# A helical minibinder on the spike base protein RCAP_Rcc01079

The starting design was a helical minibinder of 76 residues that laid its first, third and fourth helices against a spike base protein of the RCAP_Rcc01079 family, from Alphaproteobacteria. Every structure and binding effect described here was computed, not measured.

Target sequence, possibly a single domain: MKDKAIHISRHNGSPGENLWPITPSDDADLAFVTRGLYVGGDGDLMVIPWNGGELGDPVPIVGVLAGSLLPFRVARVLATGTTATNIVGID

Starting binder: SPERRAEAALKQRLFDLYLAQQQAKDGKYKKMSPGEIEQFRQEWIARQIARQEGHAKSKNKTVSENAKEMLKVLRA

Structure prediction before any mutation:
């Protein structure tokens, strides 16, 4: 499985060409490793973090409030364990 | 600078997303005047800055560095 999320590029040192909706999936990586997440609907997230070269173990982030920005590098958002909604990747 | 303009644009796009989601959940947010929307925006920005300042202190270097970049966006 090729992980497009390994490829991280920041043009002009600026964030922000890519905000994209994330559909949680137990078996598909995100298109890019995030620099952060926006969570529009409160709930729990189950994520696989990017630990500088390899996929990590799943990590729960419990009780995320609506409208939150999370400054996490995430390679996958799992469907199992995720009850938060309107999840948007920031690259 | 182009970087400052890109940061300000990202901040605005994130707020527009937040506002749209609040308006979808509760119709009172559809009735806000432009001045009320700007106050709502500033309140959201202040909350995000406070949260990112906490994350910027993280012992996890990736988290702290990303939080500092998010602060640049929020302060643009």
């Amino acid at each position: 499985m090729k992980d497009k999320a390994i490829h991280i590029s920041r043009h002009n040192g600026s964030p922000g060409e890519n905000l994209w909706p994330i559909t949680p999936s137990d078996d598909a990586d995100l298109a890019f490793v995030t620099r952060g997440l926006y969570v529009g609907g409160d709930g729990d997230l189950m994520v696989i973090p990017w630990n500088g070269g390899e996929l990590g173990d799943p990590v729960p982030i419990v009780g995320v409030l609506a409208g939150s920005l999370l400054p996490f590098r995430v390679a996958r958002v799992l469907a199992t364990g995720t009850t938060a909604t309107n999840i948007v990747g920031i690259d | 600078s182009p970087e400052r303009r890109a940061e300000a644009a990202l901040k605005q796009r994130l707020f527009d997303l937040y506002l749209a989601q609040q308006q979808a959940k509760d119709g009172k947010y559809k009735k806000m005047s432009p001045g009320e929307i700007e106050q709502f925006r500033q309140e959201w920005i202040a909350r995000q800055i406070a949260r990112q300042e906490g994350h910027a202190k993280s012992k996890n270097k990736t988290v702290s560095e990303n939080a500092k970049e998010m602060l640049k966006v929020l302060r643009a």

On helix 1, the binder's Leu10 and Leu14 covered the target's Leu19, while Leu17, Tyr18 and Gln21 gathered around the target's Tyr38. On helix 3, Trp44, Gln48, Arg51 and Gln52 hydrogen-bonded along the target's Gly67 to Leu69 strand, mostly to its backbone. Helix 4 lay across the target's loop from Pro71 to Arg73. Each step made replacements in the running best, initially this design.

## The Tyr38 patch and the Gly67 to Leu69 strand

In step 1, the predicted effect of Gln21Phe on binding was negative. The binder's glutamine had hydrogen-bonded to the target's Tyr38 and rested against Asn86. Phenylalanine is bulkier and cannot make that bond, which may explain why the variant could not be placed reliably.

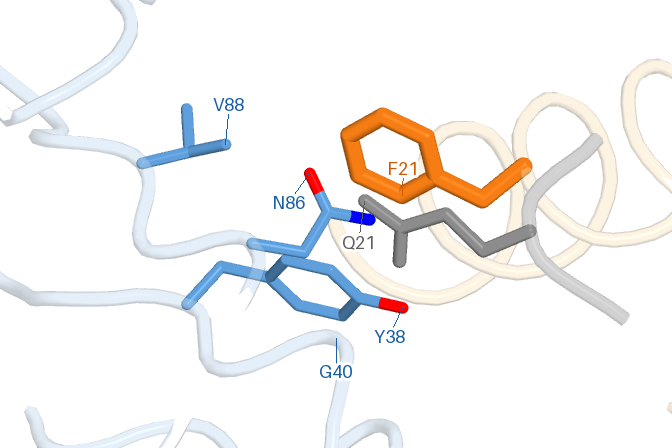
Gln21Phe near the target's Tyr38 and Asn86, with the old side chain in gray, the new one in orange and target residues in blue. Here and below, any dashes link polar atoms that lie close in one sampled model; the description keeps to bonds found in a majority of the models.

If tested, step 2's combination of Gln52His, Glu69Ser and Val73Ser was expected to come out behind the running best. Its position on the target was uncertain. Of the replaced residues, only Gln52 had a firm contact, a hydrogen bond to the backbone of the target's Leu69. Losing it is a plausible cause, though the change was not isolated.

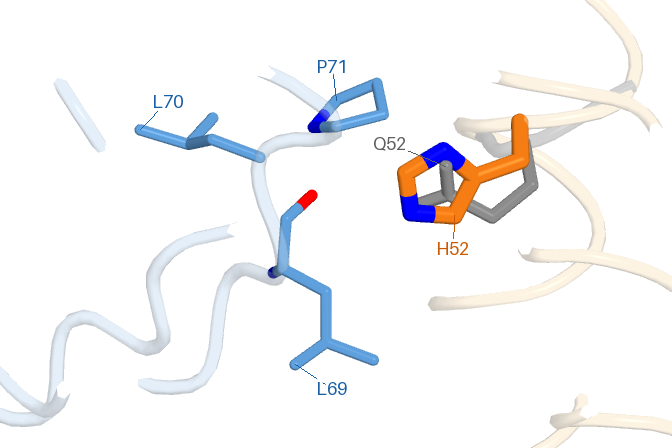
Gln52His, laid onto the earlier pose, near the target's Leu69, Leu70 and Pro71.

Engineered into the running best in step 3, Glu3Gln, Arg13Tyr and Trp44Thr were predicted to loosen binding. No dependable arrangement emerged. The binder's Glu3 and Arg13 had only grazed the target, whereas Trp44 had covered the target's Leu69 and bonded to the Gly67 backbone. Threonine is probably too short to do both, but any of the replacements could have contributed.

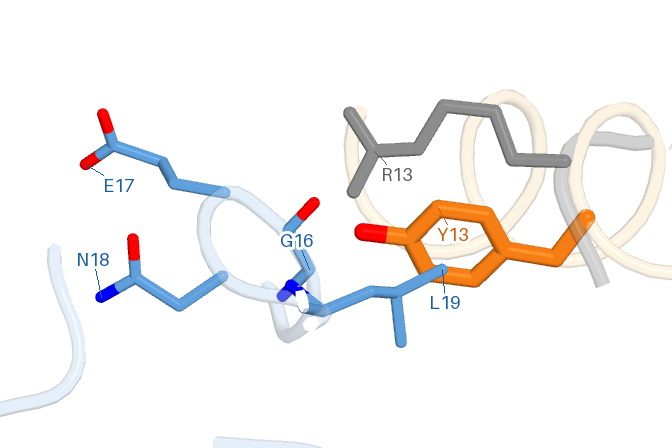
Arg13Tyr, laid onto the earlier pose, near the target's Gly16 to Leu19.

Per the model, Leu17Ala, Arg51Lys and Met70Leu in step 4 probably impaired recognition of the target. The binder's Leu17 had touched the target's Tyr38 and Val88, Arg51 had bonded to Ser68, and Met70 had reached Ile90. Each new side chain had less reach, but with the docking left in doubt, the loss could not be traced to any one.

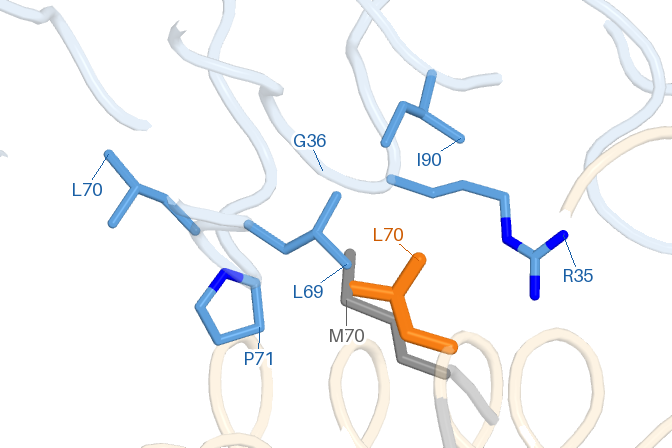
Met70Leu near the target's Leu69, Pro71 and Ile90.

In step 5, Gln21Arg had a negative computed effect on binding. The variant found no convincing fit. Arginine can donate hydrogen bonds, but it is longer than glutamine and charged, so polarity alone seemed insufficient beside the target's Tyr38.

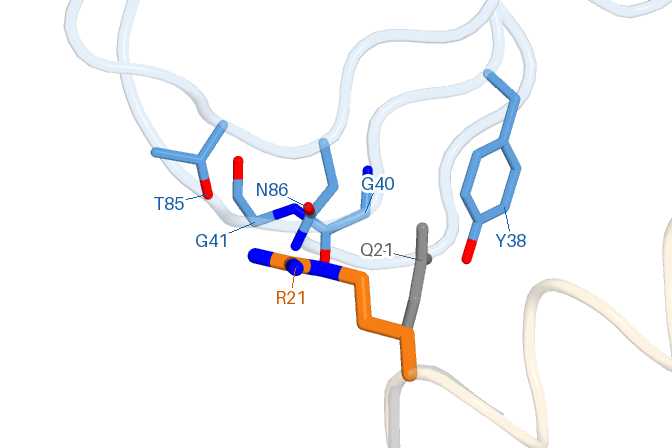
Gln21Arg, laid onto the earlier pose, near the target's Tyr38, Gly40 and Asn86.

Step 6's Leu17Phe was expected to fall behind the running best if tested. The binder's leucine had nestled against the target's Tyr38 and Val88, and the model could not settle the variant in place. Phenylalanine is also hydrophobic, so its size or flat shape was the likelier difficulty.

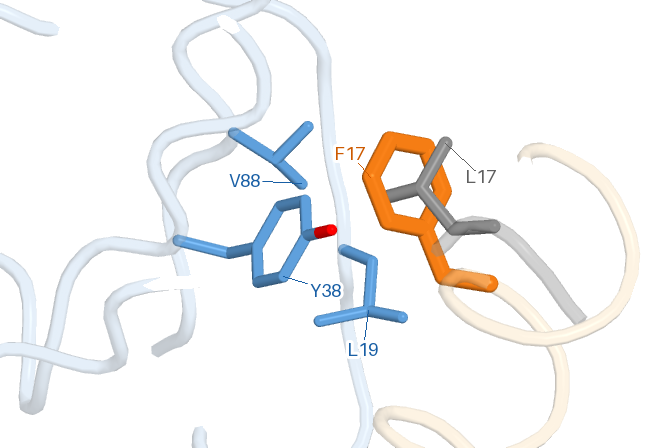
Leu17Phe near the target's Leu19, Tyr38 and Val88.

## Helix 4 and the Pro71 to Arg73 loop

Introduced together in step 7, Arg13Val, Arg51Lys and Val63Ala were predicted to weaken binding. The complex was again poorly defined. Alanine offered less surface than the binder's Val63 had presented to the target's Phe72, and lysine may not have reproduced Arg51's bond to Ser68. Arg51Lys had now appeared in two poorer variants, but never alone.

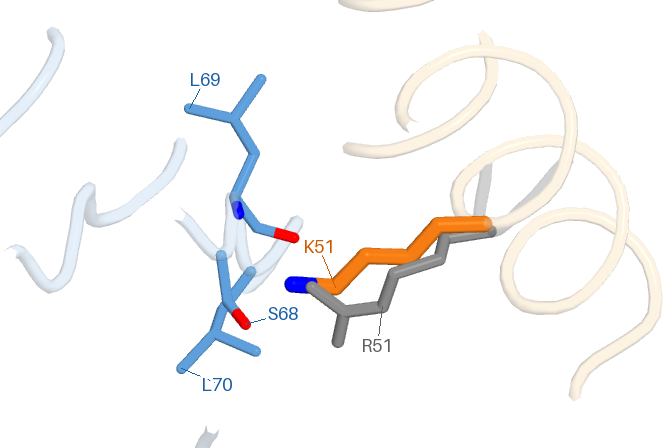
Arg51Lys, laid onto the earlier pose, near the target's Ser68, Leu69 and Leu70.

According to the model, Asn66His in step 8 probably impaired recognition. The binder's asparagine had bonded to the backbone of the target's Arg35 while lying against Pro71. The variant had no trustworthy placement, perhaps because a ring was too large for that space.

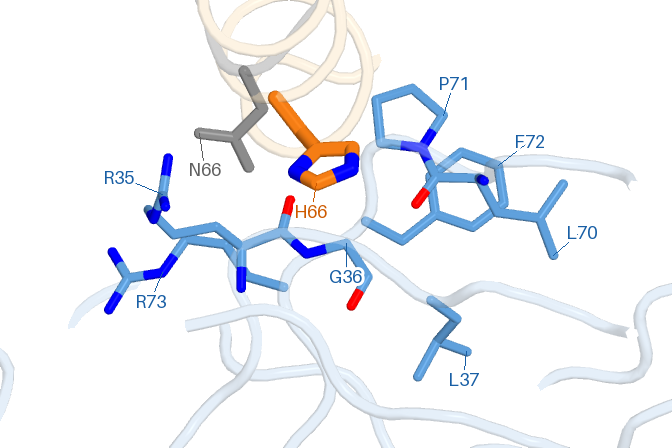
Asn66His, laid onto the earlier pose, near the target's Arg35 and Pro71.

In step 9, the predicted effect of Thr62Asp was strongly positive. Like threonine, the aspartate lay against the target's Arg73, but it brought a complementary negative charge. That attraction is a reasonable explanation, although no salt bridge between them appeared in this model. Elsewhere, the binder's His55 gained contact with the target's Phe72 and Met70 with Leu69, while Arg51 lost its bond to Ser68. The variant became the running best.

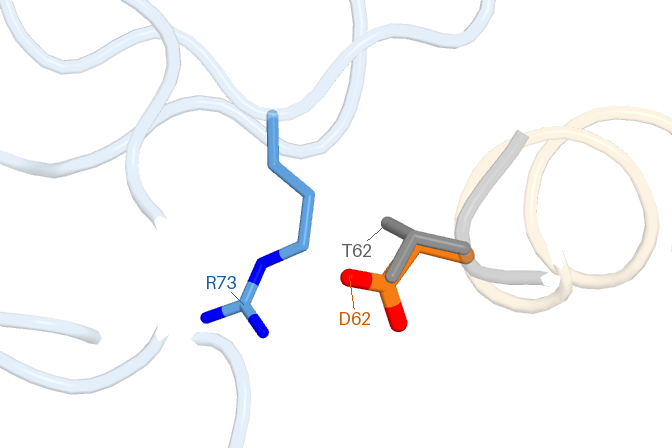
Thr62Asp beside the target's Arg73.

## Helix 1 over Leu19 and Tyr38

If tested, step 10's Leu10Asp, Asp62Asn and Glu69Trp were expected to come out far behind the running best. The binder's Leu10 had covered the target's Pro15, Gly16 and Leu19, whereas aspartate only brushed Asn18 and Leu19. Asn62 stayed beside the target's Arg73 without the charge, and Trp69 traded Glu69's salt bridge with the target's Arg35 for contact with Arg35 and Ile90. The binder shifted, and its Tyr18 let go of the target's Tyr38 while Trp44 lost its bond to Gly67. These losses could not be assigned to one replacement.

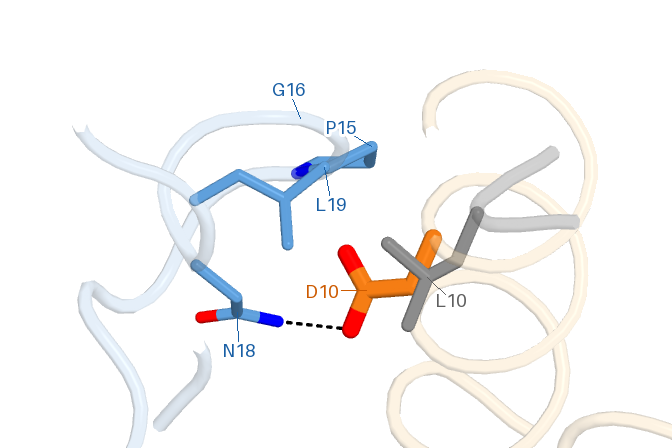
Leu10Asp near the target's Pro15, Gly16, Asn18 and Leu19.

Engineered in at step 11, Tyr18His, Gln52Phe and Glu69Trp were predicted to loosen binding greatly. The binder's His18 bonded to the target's Tyr38 but lacked tyrosine's contact with Gly67. Phe52 lay along the target's Leu69 to Pro71 without glutamine's backbone bond, and Trp69 again gave up the salt bridge to Arg35. The binder's His55 and Met70 also lost contacts. Added hydrophobic surface apparently did not repay what was lost.

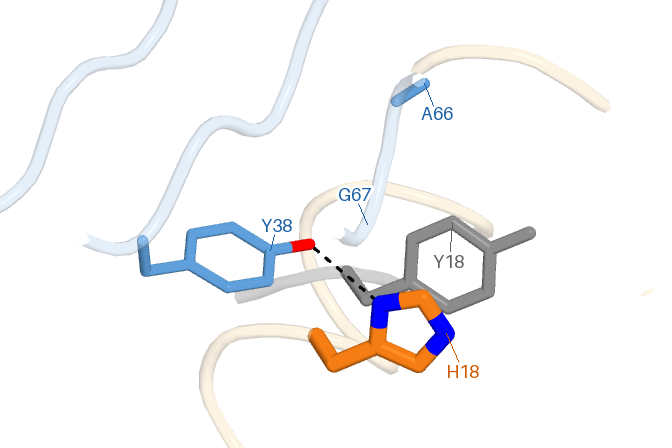
Tyr18His near the target's Tyr38, Ala66 and Gly67.

Per the model, Glu3Arg, Arg13Leu and Gln21Glu in step 12 probably impaired recognition severely. No reliable docking resulted. The binder's Glu3 had made no lasting contact, but Arg13 had leaned on the target's Leu19 and Gln21 had bonded to Tyr38. Glutamate keeps glutamine's shape but adds charge and cannot normally donate a hydrogen bond, which may have mattered alongside the other changes.

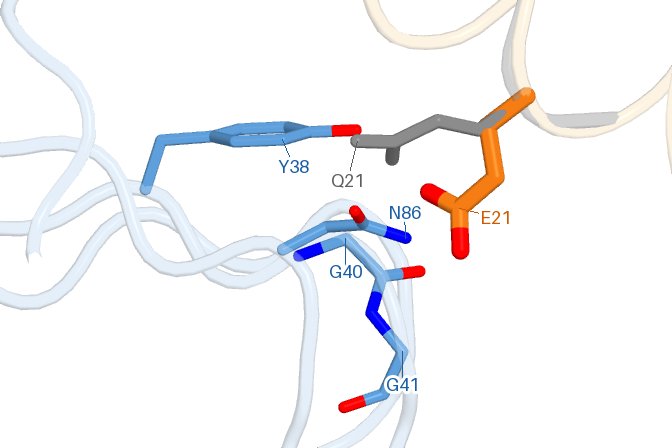
Gln21Glu, laid onto the earlier pose, near the target's Tyr38, Gly40 and Asn86.

In step 13, the computed effect of Leu10Tyr was strongly negative. The binder's leucine had fitted against the target's Pro15, Gly16 and Leu19, and the variant's position became uncertain. A rigid ring with a polar tip probably suited this small hydrophobic patch poorly.

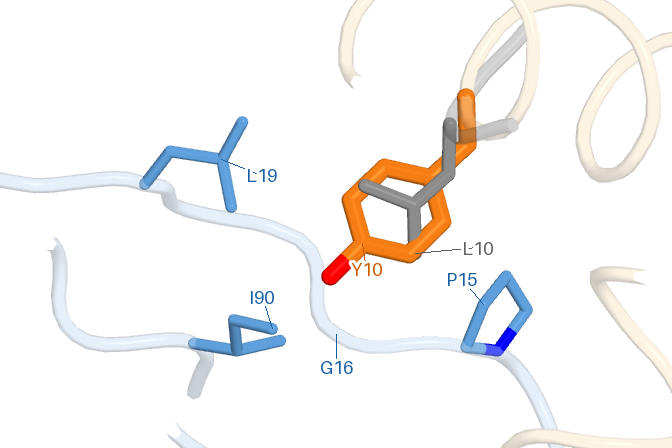
Leu10Tyr, laid onto the earlier pose, near the target's Pro15, Gly16 and Leu19.

## The central strand and the contacts on either side

Step 14's Gln48Asn was expected to come out ahead of the running best if tested. Asparagine kept glutamine's hydrogen bonds to the backbone of the target's Gly67 and Leu69. The binder's Trp44 gained contact with the target's Gly67, and Arg51 with Leu70. The shorter amide may have let helix 3 sit more snugly, and it was carried forward.

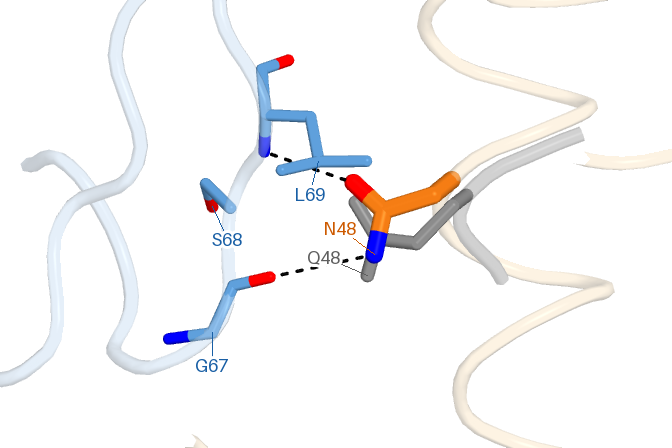
Gln48Asn beside the target's Gly67, Ser68 and Leu69.

Added to the running best in step 15, Gln21Leu, Val63Ile and Ala67Thr were predicted to loosen binding sharply. The binder's Leu21 touched the target's Gly40 and Asn86 but lost Tyr38. Ile63 still met the target's Phe72, while Thr67 only skimmed Pro71. The binder's Trp44 and Leu14 found new bonds to the target's Tyr38, but Tyr18 lost its contact there, and Trp44 and Asn48 no longer rested on Leu69. The missing amide at position 21 may have contributed, though it was not isolated here.

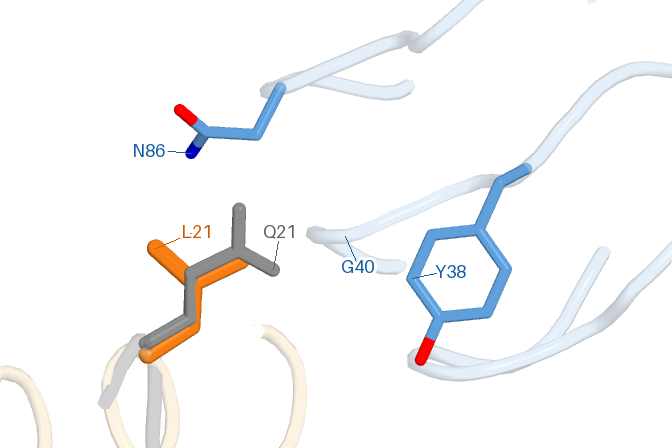
Gln21Leu near the target's Tyr38, Gly40 and Asn86.

In the model, step 16's Leu10Met, His55Tyr and Val63Asp probably enhanced recognition of the target. Each kept its predecessor's partners: Met10 met the target's Leu19, Tyr55 met Pro71 and Phe72, and Asp63 met Phe72. The binder's Met70 lost touch with the target's Gly36 and Leu70. These contacts did not explain the gain, and all three replacements entered the running best together.

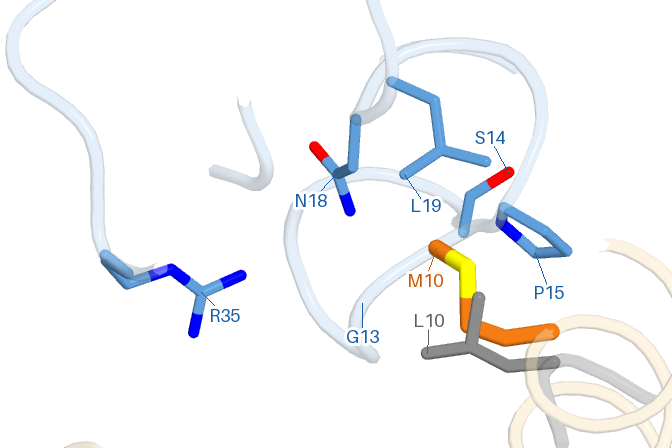
Leu10Met near the target's Pro15, Asn18 and Leu19.

In step 17, the predicted effect of Asn66Ser was neutral. Serine kept the bond to the backbone of the target's Arg35 and the contact with Pro71, suggesting that a small polar side chain sufficed. However, a salt bridge that the running best had between the binder's Asp62 and the target's Arg73 disappeared. Asn66 was retained.

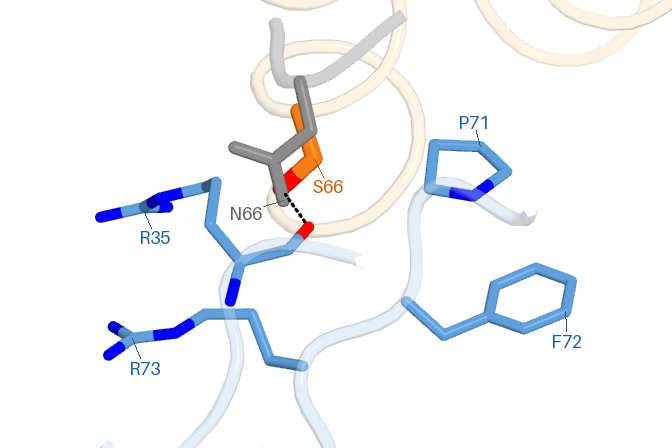
Asn66Ser near the target's Arg35, Pro71 and Arg73.

If tested, step 18's Asn48Ile was expected to land far behind the running best. Isoleucine still touched the target's Leu69 but could not bond to the Gly67 and Leu69 backbone, probably leaving those polar groups covered and unpaired. Helix 1 gained some contact, but the binder's Trp44 and Leu74 lost the target's Leu69, and the Asp62 salt bridge broke.

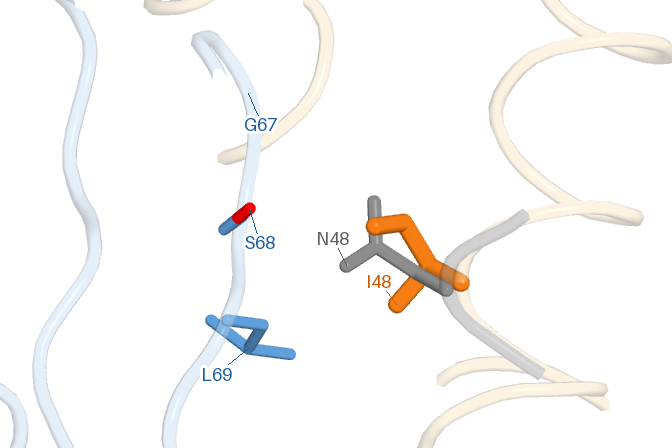
Asn48Ile beside the target's Gly67, Ser68 and Leu69.

Engineered in at step 19, Leu17Val, Gln21Met and Leu74Lys were predicted to weaken binding greatly. The model could not place the variant with confidence. Valine shortened a side chain touching the target's Tyr38, methionine removed the amide bonded to it, and lysine put a charge where the binder's Leu74 had met the target's Leu69. Any of these could have contributed.

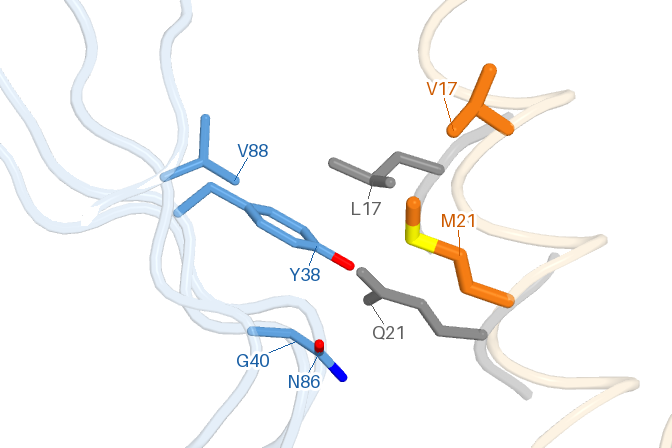
Gln21Met and Leu17Val, laid onto the earlier pose, near the target's Tyr38, Asn86 and Val88.

## What the target wants from a binder

The best design overall came from step 16 and carried Leu10Met, Gln48Asn, His55Tyr, Thr62Asp and Val63Asp. It was predicted to bind far better than the start, with a confidently modelled interface.

Final binder: SPERRAEAAMKQRLFDLYLAQQQAKDGKYKKMSPGEIEQFRQEWIARNIARQEGYAKSKNKDDSENAKEMLKVLRA

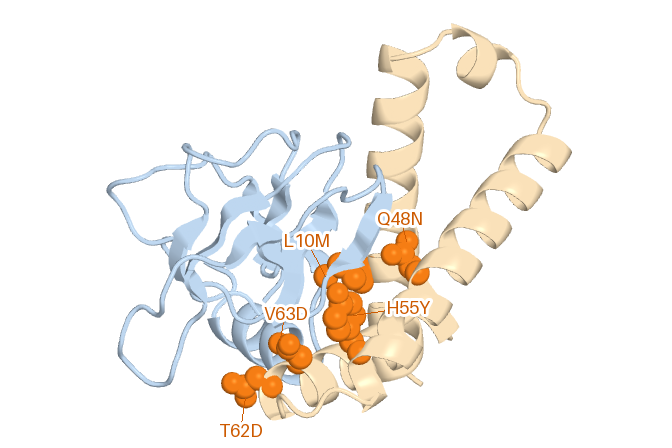
The final complex, with the target in pale blue, the binder in pale orange and side chains that differ from the start as orange spheres.

Along the target's Gly67 to Leu69 strand, the predictions favored hydrogen bonds to the backbone. Binder position 48 wanted an amide, with asparagine ahead of glutamine and isoleucine far behind asparagine. Trp44, Arg51 and Gln52 also bonded to this strand, and Leu14, Met70 and Leu74 helped cover the target's Leu69, though none of these was varied alone.

Around the target's Tyr38, the predictions favored Gln21, since every variant that replaced it fared worse, with Leu17 and Tyr18 alongside. Over the target's Leu19, they favored leucine or methionine at binder position 10.

Near the target's Arg73, they strongly favored aspartate over threonine at binder position 62. Position 66 accepted asparagine or serine to bond with the backbone of the target's Arg35. Tyr55 and Asp63 sat well against the target's Phe72, although their separate contributions remained unknown.

The predictions argued against aromatic rings at binder positions 10, 17, 21 and 66, against arginine at 21, and against trading the amides at 21 and 48 for hydrophobic side chains.